Client: Which surface of the target does this minibinder cover? The target is peptide methionine sulfoxide reductase MsrA.

Target sequence: MNKKAYFAGGCFWGVQYYFDKLDGVIKTTVGYMGGEKQEPTYKEVCGGDTGHLEALEIIYDSDKTDFETLCKYFFEIHDPTQKNGQGPDIGEQYLSAVFVVDEKQKEITEKLINILKVKGIDVVTKILPAGEFWGAEVYHQKYYEKNGHEPYCHFYTKRF

Starting binder: QKYYSEEDIRYLRKNQPHHFKFYAKRFGLSVDELVELLRQVPRIDDPREAMHAFYYYVKELLQ

Folding the sequences together gives this model.
């Protein structure tokens, strides 16, 4: 069964790179979520007035993976303790957040954040209701794959 | 324009200061040394893409 998850963890190019490697992930799309601006462009979101975060939409096969596995991976590929962005990317659009589609996703995310906090990790990731997702421009999709590069602000660190 | 003008460089330094600091630390260069390398990189209009392409230019140069 196909289900959806939405994560924001800094530059969506790097987030997509890592999630595209996971078994059970059917499709990823980079885009914008969290703000009120309709049909936002990349330039508008970078301007900082839209309220949107750079976000990844994940369509996954619930027979091969689950939200908890994806959410653990999300926390393991970025720094969930940075308050103002991700690495050198500073701005509201680069904040750490999980956009939850239902109560179950919210509960799982809260549980995982609590586990990390008990381990001494000062998680600042926001839990936000999923709203309308706006797909980003085609040239942003699969950016690292298309350019043959690896992210320099995202890397895997086992946290669970 | 094929390369960054001095005005472009001033703009990038002002509006992307965290990238210059991050790259300086990552590559063990001064910001002034990075600016000299940036003059040799083909110009990209978008500041964020410009800094991204610059990262890989410097990485390749120092291999």
């Amino acid at each position: 069964m196909n289900k959806k998850a939405y994560f924001a963890g800094g530059c969506f190019w790097g987030v997509q790179y890592y999630f595209d490697k996971l078994d059970g992930v059917i499709k990823t799309t980079v885009g914008y979520m969290g703000g009120e601006k309709q049909e936002p462009t990349y330039k508008e979101v970078c301007g900082g007035d839209t309220g949107h975060l750079e976000a990844l939409e994940i369509i996954y096969d619930s027979d091969k993976t689950d939200f908890e596995t994806l959410c653990k991976y999300f926390f393991e590929i970025h720094d969930p303790t940075q308050k103002n962005g991700q690495g050198p990317d500073i701005g509201e659009q680069y904040l750490s957040a999980v956009f939850v589609v239902d109560e179950k996703q919210k509960e799982i995310t809260e549980k995982l954040i609590n586990i990390l906090k008990v381990k001494g990790i000062d998680v600042v990731t926001k839990i936000l209701p999923a709203g309308e997702f706006w797909g980003a421009e085609v040239y942003h999709q699969k950016y690292y794959e298309k350019n043959g590069h690896e992210p320099y602000c995202h890397f895997y660190t086992k946290r669970f | 324009q094929k390369y960054y003008s001095e005005e472009d460089i001033r703009y990038l330094r002002k509006n992307q200061p965290h990238h210059f600091k991050f790259y300086a630390k990552r590559f063990g260069l001064s910001v002034d040394e990075l600016v000299e390398l940036l003059r040799q990189v083909p110009r990209i209009d978008d500041p964020r893409e410009a800094m991204h392409a610059f990262y890989y230019y410097v990485k390749e140069l120092l291999q």

Consultant: A patch of loops and helices rich in aromatic residues. Binder helix 1 lies against the target's P88, D89 and I90, helix 3 reaches its C11, W13, Y42 and Y144, and both meet its Y152. Every structure and binding outcome here is computed, with nothing measured.

Client: The binder's P17, in helix 1, has no steady target contact. If P17K were made, would binding suffer?

Consultant: No, predicted binding improves, and this becomes the running best. K17 makes no steady contact either. The binder's E49 gains packing on the target's Y139, but the link to the mutation is unclear.

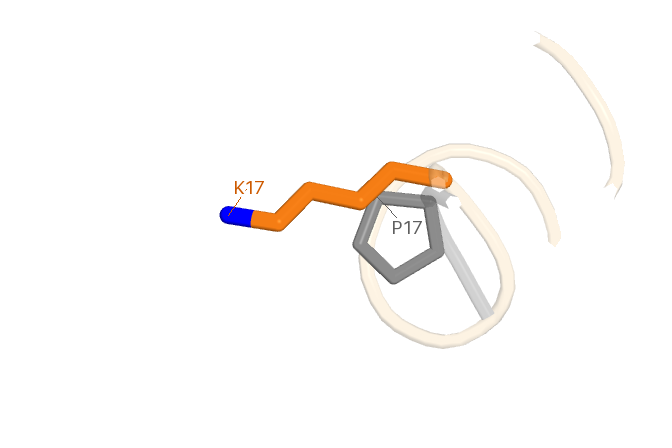
P17K, with no target residue near enough to draw; close-ups show old side chains gray, new ones orange and target residues blue. Dashes in these pictures mark polar contacts in a single prediction; the text goes by what most predictions agree on, which may be fewer bonds.

Client: Is it true that Q40K, at a helix 2 position without steady target contact, leaves binding unaffected?

Consultant: Yes, essentially, in the prediction. The lysine also stays off the target and is not kept.

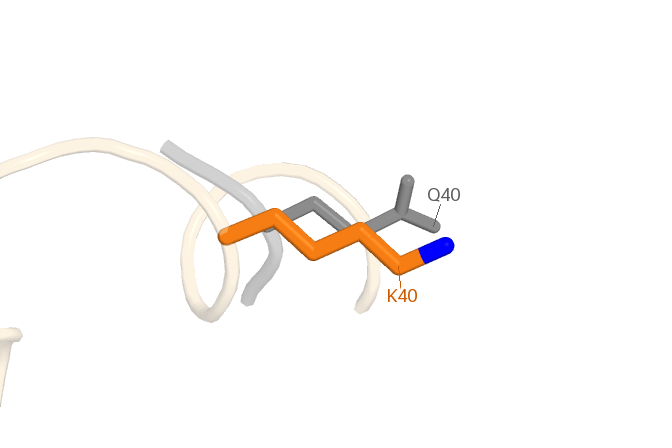
Q40K, with no target residue near enough to draw.

Client: The binder's Y23 packs against and hydrogen-bonds to the target's Y152, while H52 in helix 3 touches W13, Y144 and Y152. Is Y23F with H52D bad news?

Consultant: No, it is predicted to be good news, and both join the running best. F23 keeps the Y152 packing without the hydroxyl, and D52 trades histidine's contacts for a hydrogen bond to the target's H149. This step alone cannot divide the credit.

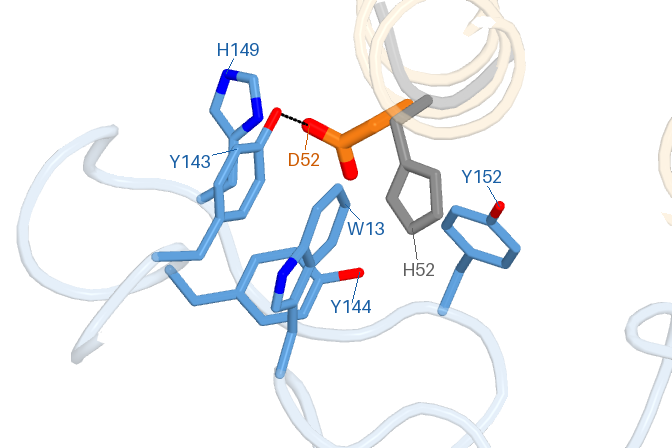
H52D beside target W13, Y143, Y144, H149 and Y152.

Client: The binder's H18 rests on the target's P88 and I90, and F23 on Y152. Does H18V with F23Y improve or worsen binding?

Consultant: It worsens predicted binding. V18 keeps its partners and Y23 regains its hydrogen bond, but the binder's R48 and D52 lose theirs to the target's Y94 and H149. The pair may shift how helix 3 sits.

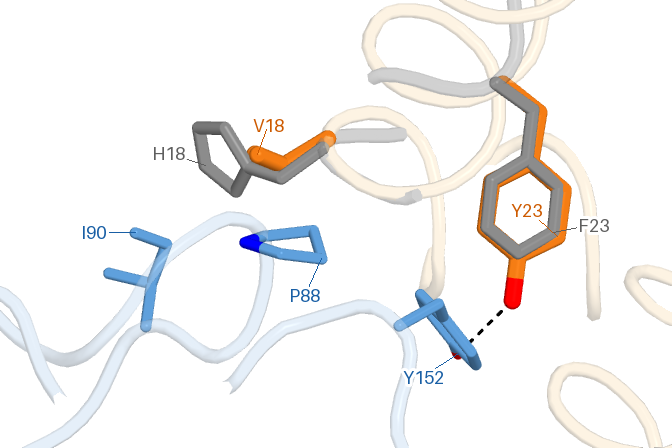
H18V and F23Y beside target P88, I90 and Y152.

Client: R48 in helix 3 touches the target's C11, W13 and Y42, hydrogen-bonds to Y42 and Y94, and forms a salt bridge with E54. Would binding suffer with R48K?

Consultant: No, it is expected to hold steady, though R48 stays. Lysine still meets C11 and W13 and pairs with the target's D89, suggesting that another long, positive side chain can serve.

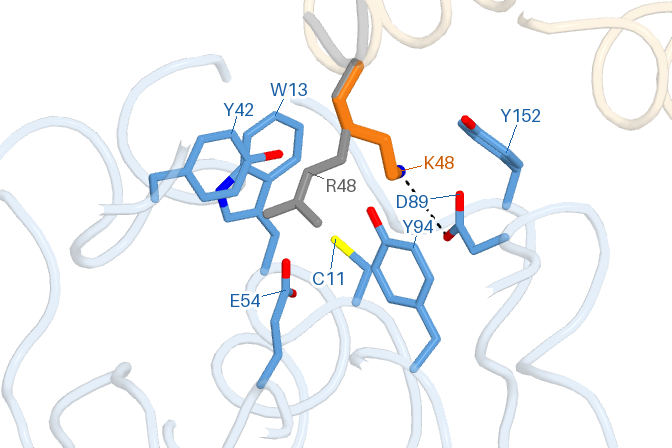
R48K among target C11, W13, Y42, E54, D89, Y94 and Y152.

Client: The binder's F22, F23 and Y55 all lean on the target's Y152, and F22 also on P88. Would F22I, F23L and Y55I together leave binding unaffected?

Consultant: No, predicted binding drops sharply, and the binder can no longer be placed reliably. Smaller aliphatic side chains probably cannot replace this cluster of rings, though no single mutation can be blamed.

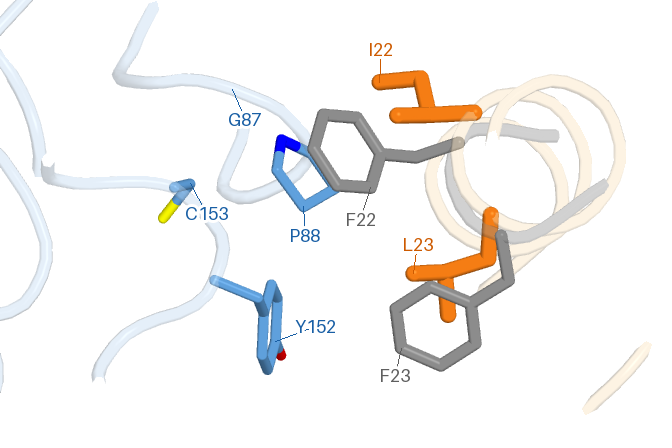
F22I and F23L laid onto the earlier pose, with target G87, P88, Y152 and C153.

Client: R26 in helix 1 hydrogen-bonds to the backbone of the target's Y152, the residue that the binder's Y55 touches. Is R26W with Y55W bad news?

Consultant: Yes, modelled binding is weaker. W55 still meets Y152, but W26 has no lasting contact, so the lost backbone bond may contribute.

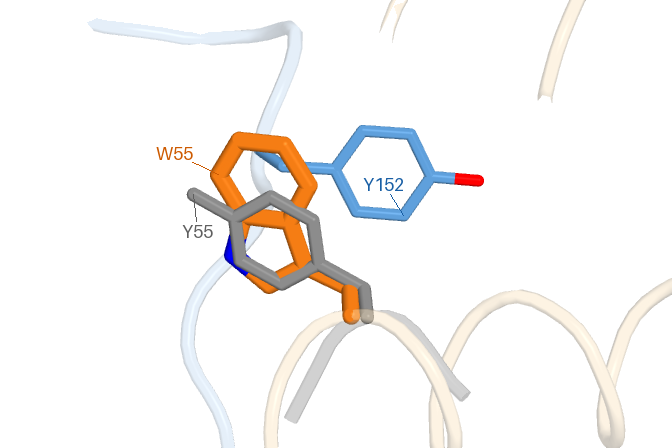
Y55W beside target Y152.

Client: Y57 in helix 3 has no steady target contact. Can you tell me whether Y57F helps or hurts?

Consultant: Neither; it looks neutral in the prediction and is not kept. F57 also stays clear, so the hydroxyl seems dispensable.

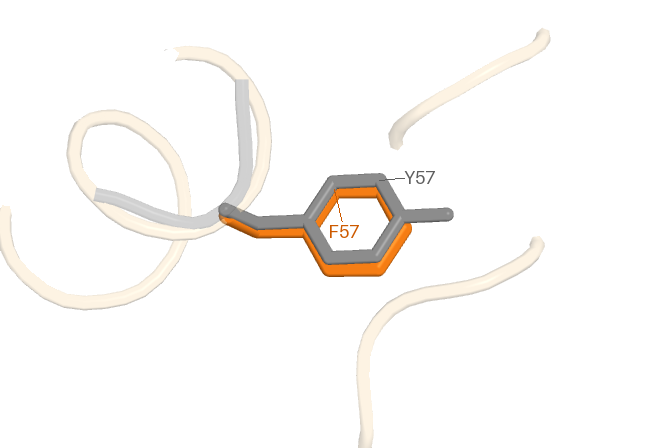
Y57F, with no target residue near enough to draw.

Client: The binder's F23 touches the target's Y152, and D52 bonds to its H149. If F23I and D52I were made, would binding suffer?

Consultant: Yes, it is predicted to. I52 lies against the target's W13, Y144 and Y152, but I23 only grazes Y152, and the binder's R26 loses its backbone bond. The new packing apparently fails to cover the losses.

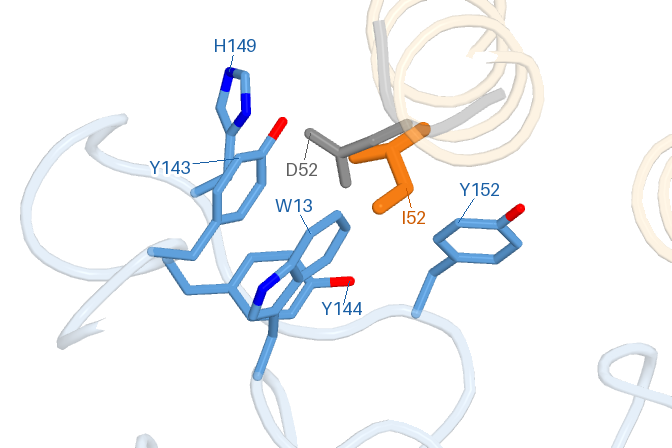
D52I beside target W13, Y143, Y144, H149 and Y152.

Client: Is it true that R26W alone, replacing the arginine bonded to the target's Y152 backbone, leaves binding unaffected?

Consultant: No, computed binding drops. Tryptophan again finds no steady contact, probably giving up the bond for nothing in return. Y55W therefore need not have caused the earlier decline.

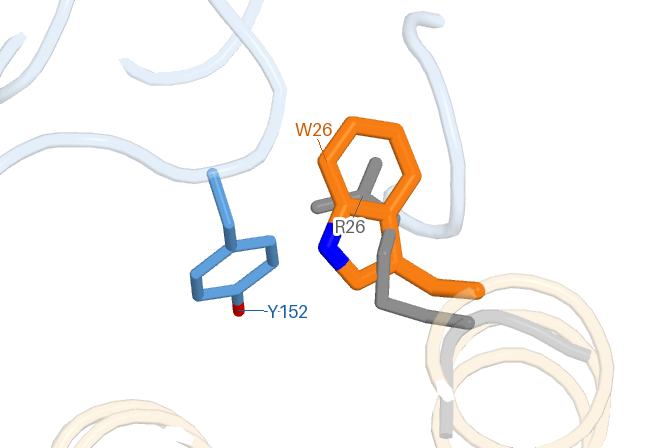
R26W beside target Y152.

Client: The binder's F22 sits on the target's P88 and Y152, R48 bridges to its E54, and E49 brushes its W13 and Y143. Are F22L, R48E and E49N together bad news?

Consultant: Yes, very bad news for predicted binding. L22 keeps its partners and N49 hydrogen-bonds to the target's Y139 and Y143, but E48 brings negative charge near its D89. Repulsion is plausible, though this step does not isolate it.

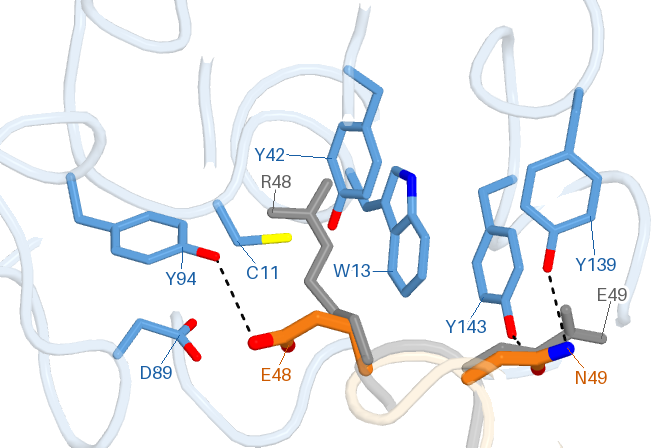
R48E and E49N among target C11, W13, Y42, D89, Y94, Y139 and Y143.

Client: The binder's D52 bonds to the target's H149. Does the reversal D52H improve or worsen binding?

Consultant: Neither, by prediction, so D52 stays. Histidine lies against the target's W13, Y143, Y144 and H149, apparently an even trade. That points to Y23F as the likelier source of their joint gain.

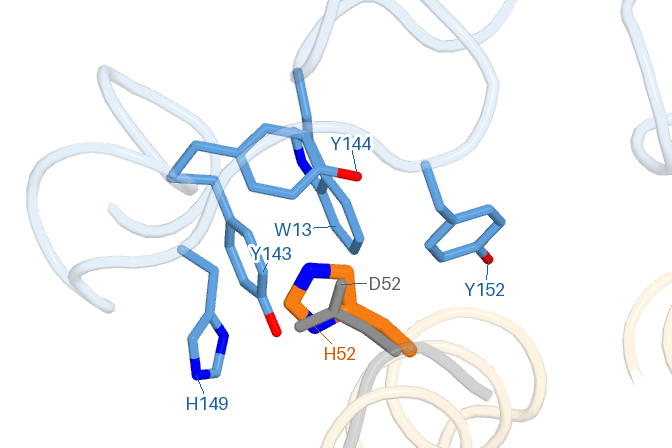
D52H beside target W13, Y143, Y144, H149 and Y152.

Client: H19 in helix 1 touches the target's P88 and Y152 and hydrogen-bonds to D89. Would binding suffer with H19I?

Consultant: No, modelled binding holds steady, and the running best stands. I19 only skims P88, but the binder's H18 gains a bond to that residue's backbone and F22 reaches the target's G87, which may compensate.

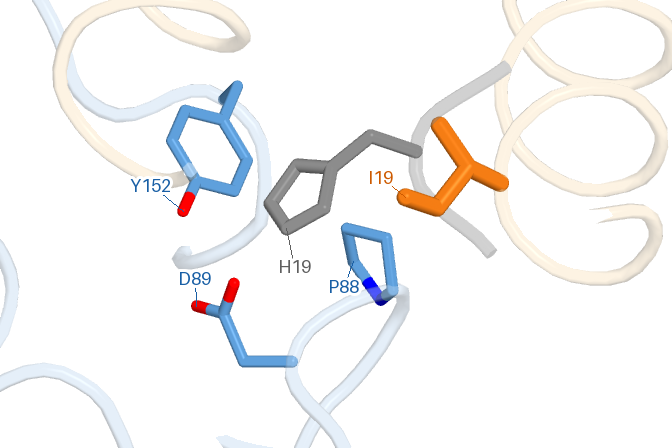
H19I beside target P88, D89 and Y152.

Client: M51 in helix 3 only grazes the target's Y152. Would M51I leave binding unaffected?

Consultant: No, predicted binding falls. I51 is just as peripheral, but the binder's R48 moves from the target's C11 and Y42 toward D89 and Y152. A beta-branched residue may suit the helix less well; the contacts alone don't explain it.

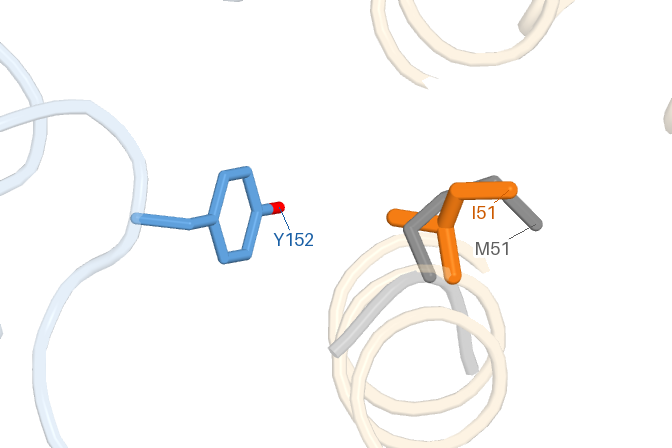
M51I beside target Y152.

Client: The binder's F22 lies on the target's P88 and Y152, and its loop residue D46 brushes the target's Y42. Is F22P with D46M bad news?

Consultant: Yes, the prediction is far worse, with no trustworthy bound arrangement. Proline removes the ring and tends to break helices, making it the likelier culprit, though D46M is not tested alone.

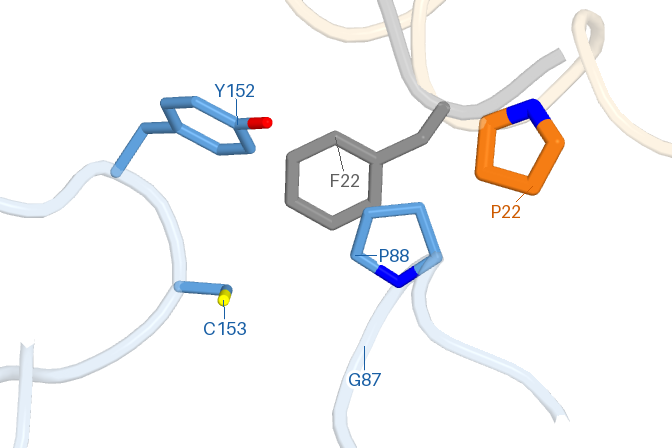
F22P laid onto the earlier pose, with target G87, P88, Y152 and C153.

Client: Does R48L improve or worsen binding, given that arginine's contacts with the target's C11, W13, Y42, E54 and Y94?

Consultant: It worsens computed binding. Leucine keeps only the W13 packing. Since lysine is tolerated, reach and positive charge both seem useful here.

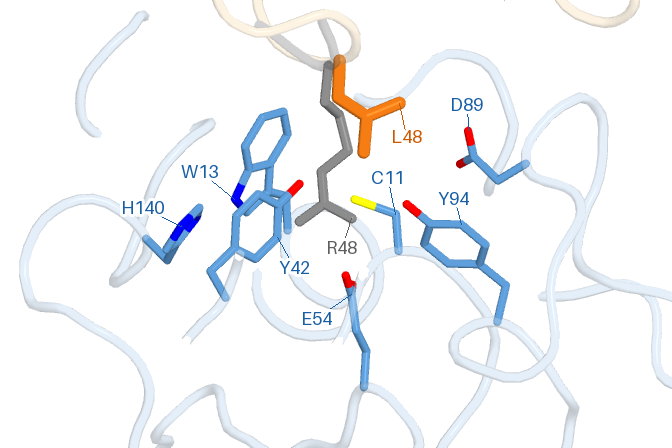
R48L among target C11, W13, Y42, E54, D89, Y94 and H140.

Client: The binder's F23 and R26 hold the target's Y152, while R48 sits by its C11 and W13. Would binding suffer with F23D, R26I and R48K?

Consultant: Yes, severely in the prediction, and no dependable placement emerges. R48K alone is neutral, so suspicion falls on putting a charge in place of F23's ring and removing R26's bonding group.

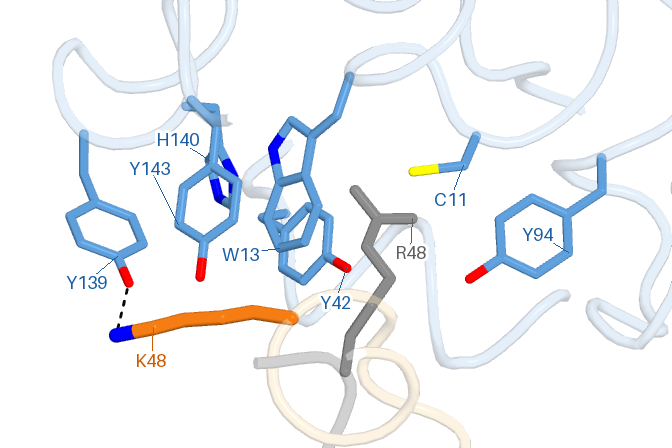
R48K among target C11, W13, Y42, Y94, Y139, H140 and Y143.

Client: Is it true that H18F, where histidine rests on the target's P88 and I90, leaves binding unaffected?

Consultant: Yes, expected binding is about the same, and the mutation is not kept. Phenylalanine covers the same pair, so histidine's polar atoms appear unnecessary.

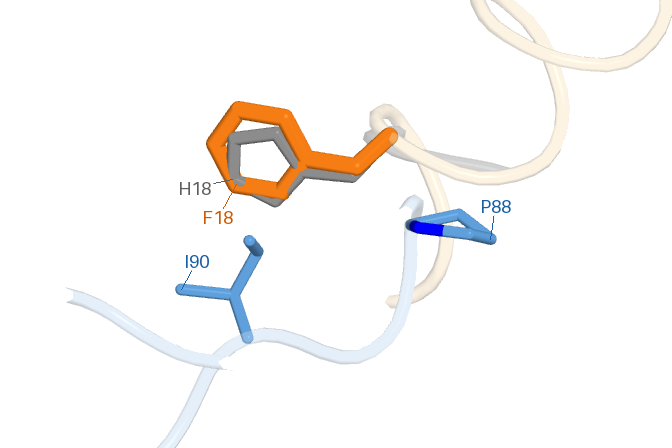
H18F beside target P88 and I90.

Client: The binder's H18 meets the target's P88 and I90, F23 meets its Y152, and E49 skims its W13 and Y143. Do H18D, F23M and E49M together improve or worsen binding?

Consultant: They improve predicted binding, and all three enter the running best. D18 keeps its partners, M23 has no steady contact, and M49 settles against the target's W13, Y139 and Y143. The binder's R48 shifts toward the target's D89 and Y152, and R26 loses its backbone bond. Flexible, nonpolar methionine suits an aromatic patch and may outweigh the losses, but its contribution is not isolated.

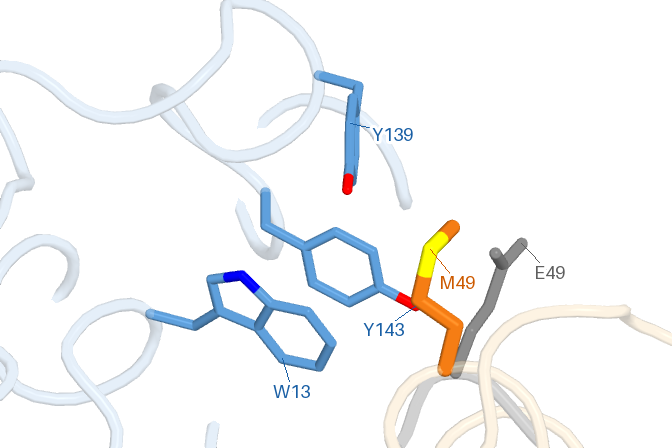
E49M beside target W13, Y139 and Y143.

Client: Which design is best overall?

Consultant: That one, carrying P17K, H18D, Y23M, E49M and H52D. It is predicted to bind far better than the start, with a confidently modelled interface.

Its sequence: QKYYSEEDIRYLRKNQKDHFKFMAKRFGLSVDELVELLRQVPRIDDPRMAMDAFYYYVKELLQ

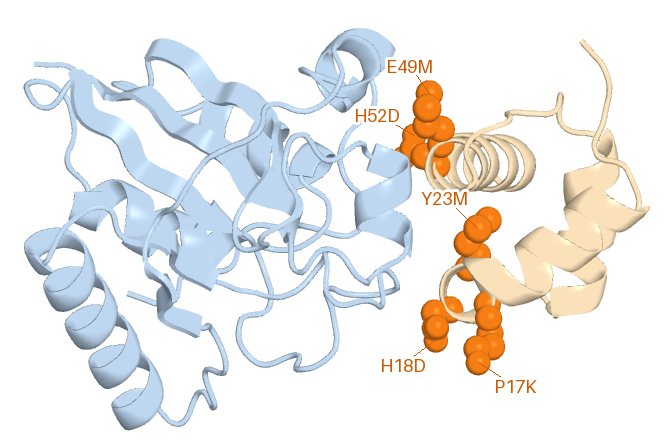
The whole final complex, with the target pale blue, the binder pale orange and side chains that differ from the start as orange spheres.

Client: What does this target want from a binder?

Consultant: The predictions favor rings around the target's Y152, supplied by the binder's H19, F22, Y55 and Y56, although H19 can give way to isoleucine. They favor a long, positive side chain at binder position 48, near the target's acidic E54 and D89. Methionine at 49 appears to suit the target's W13, Y139 and Y143, while aspartate or histidine serves at 52. Binder position 18 accepts varied side chains against the target's P88 and I90, and the better designs have phenylalanine or methionine at 23.

They disfavor R48L, R26W and M51I individually. The largest predicted losses come from combinations that strip several rings, put proline in helix 1, or place an acid at binder position 23 or 48.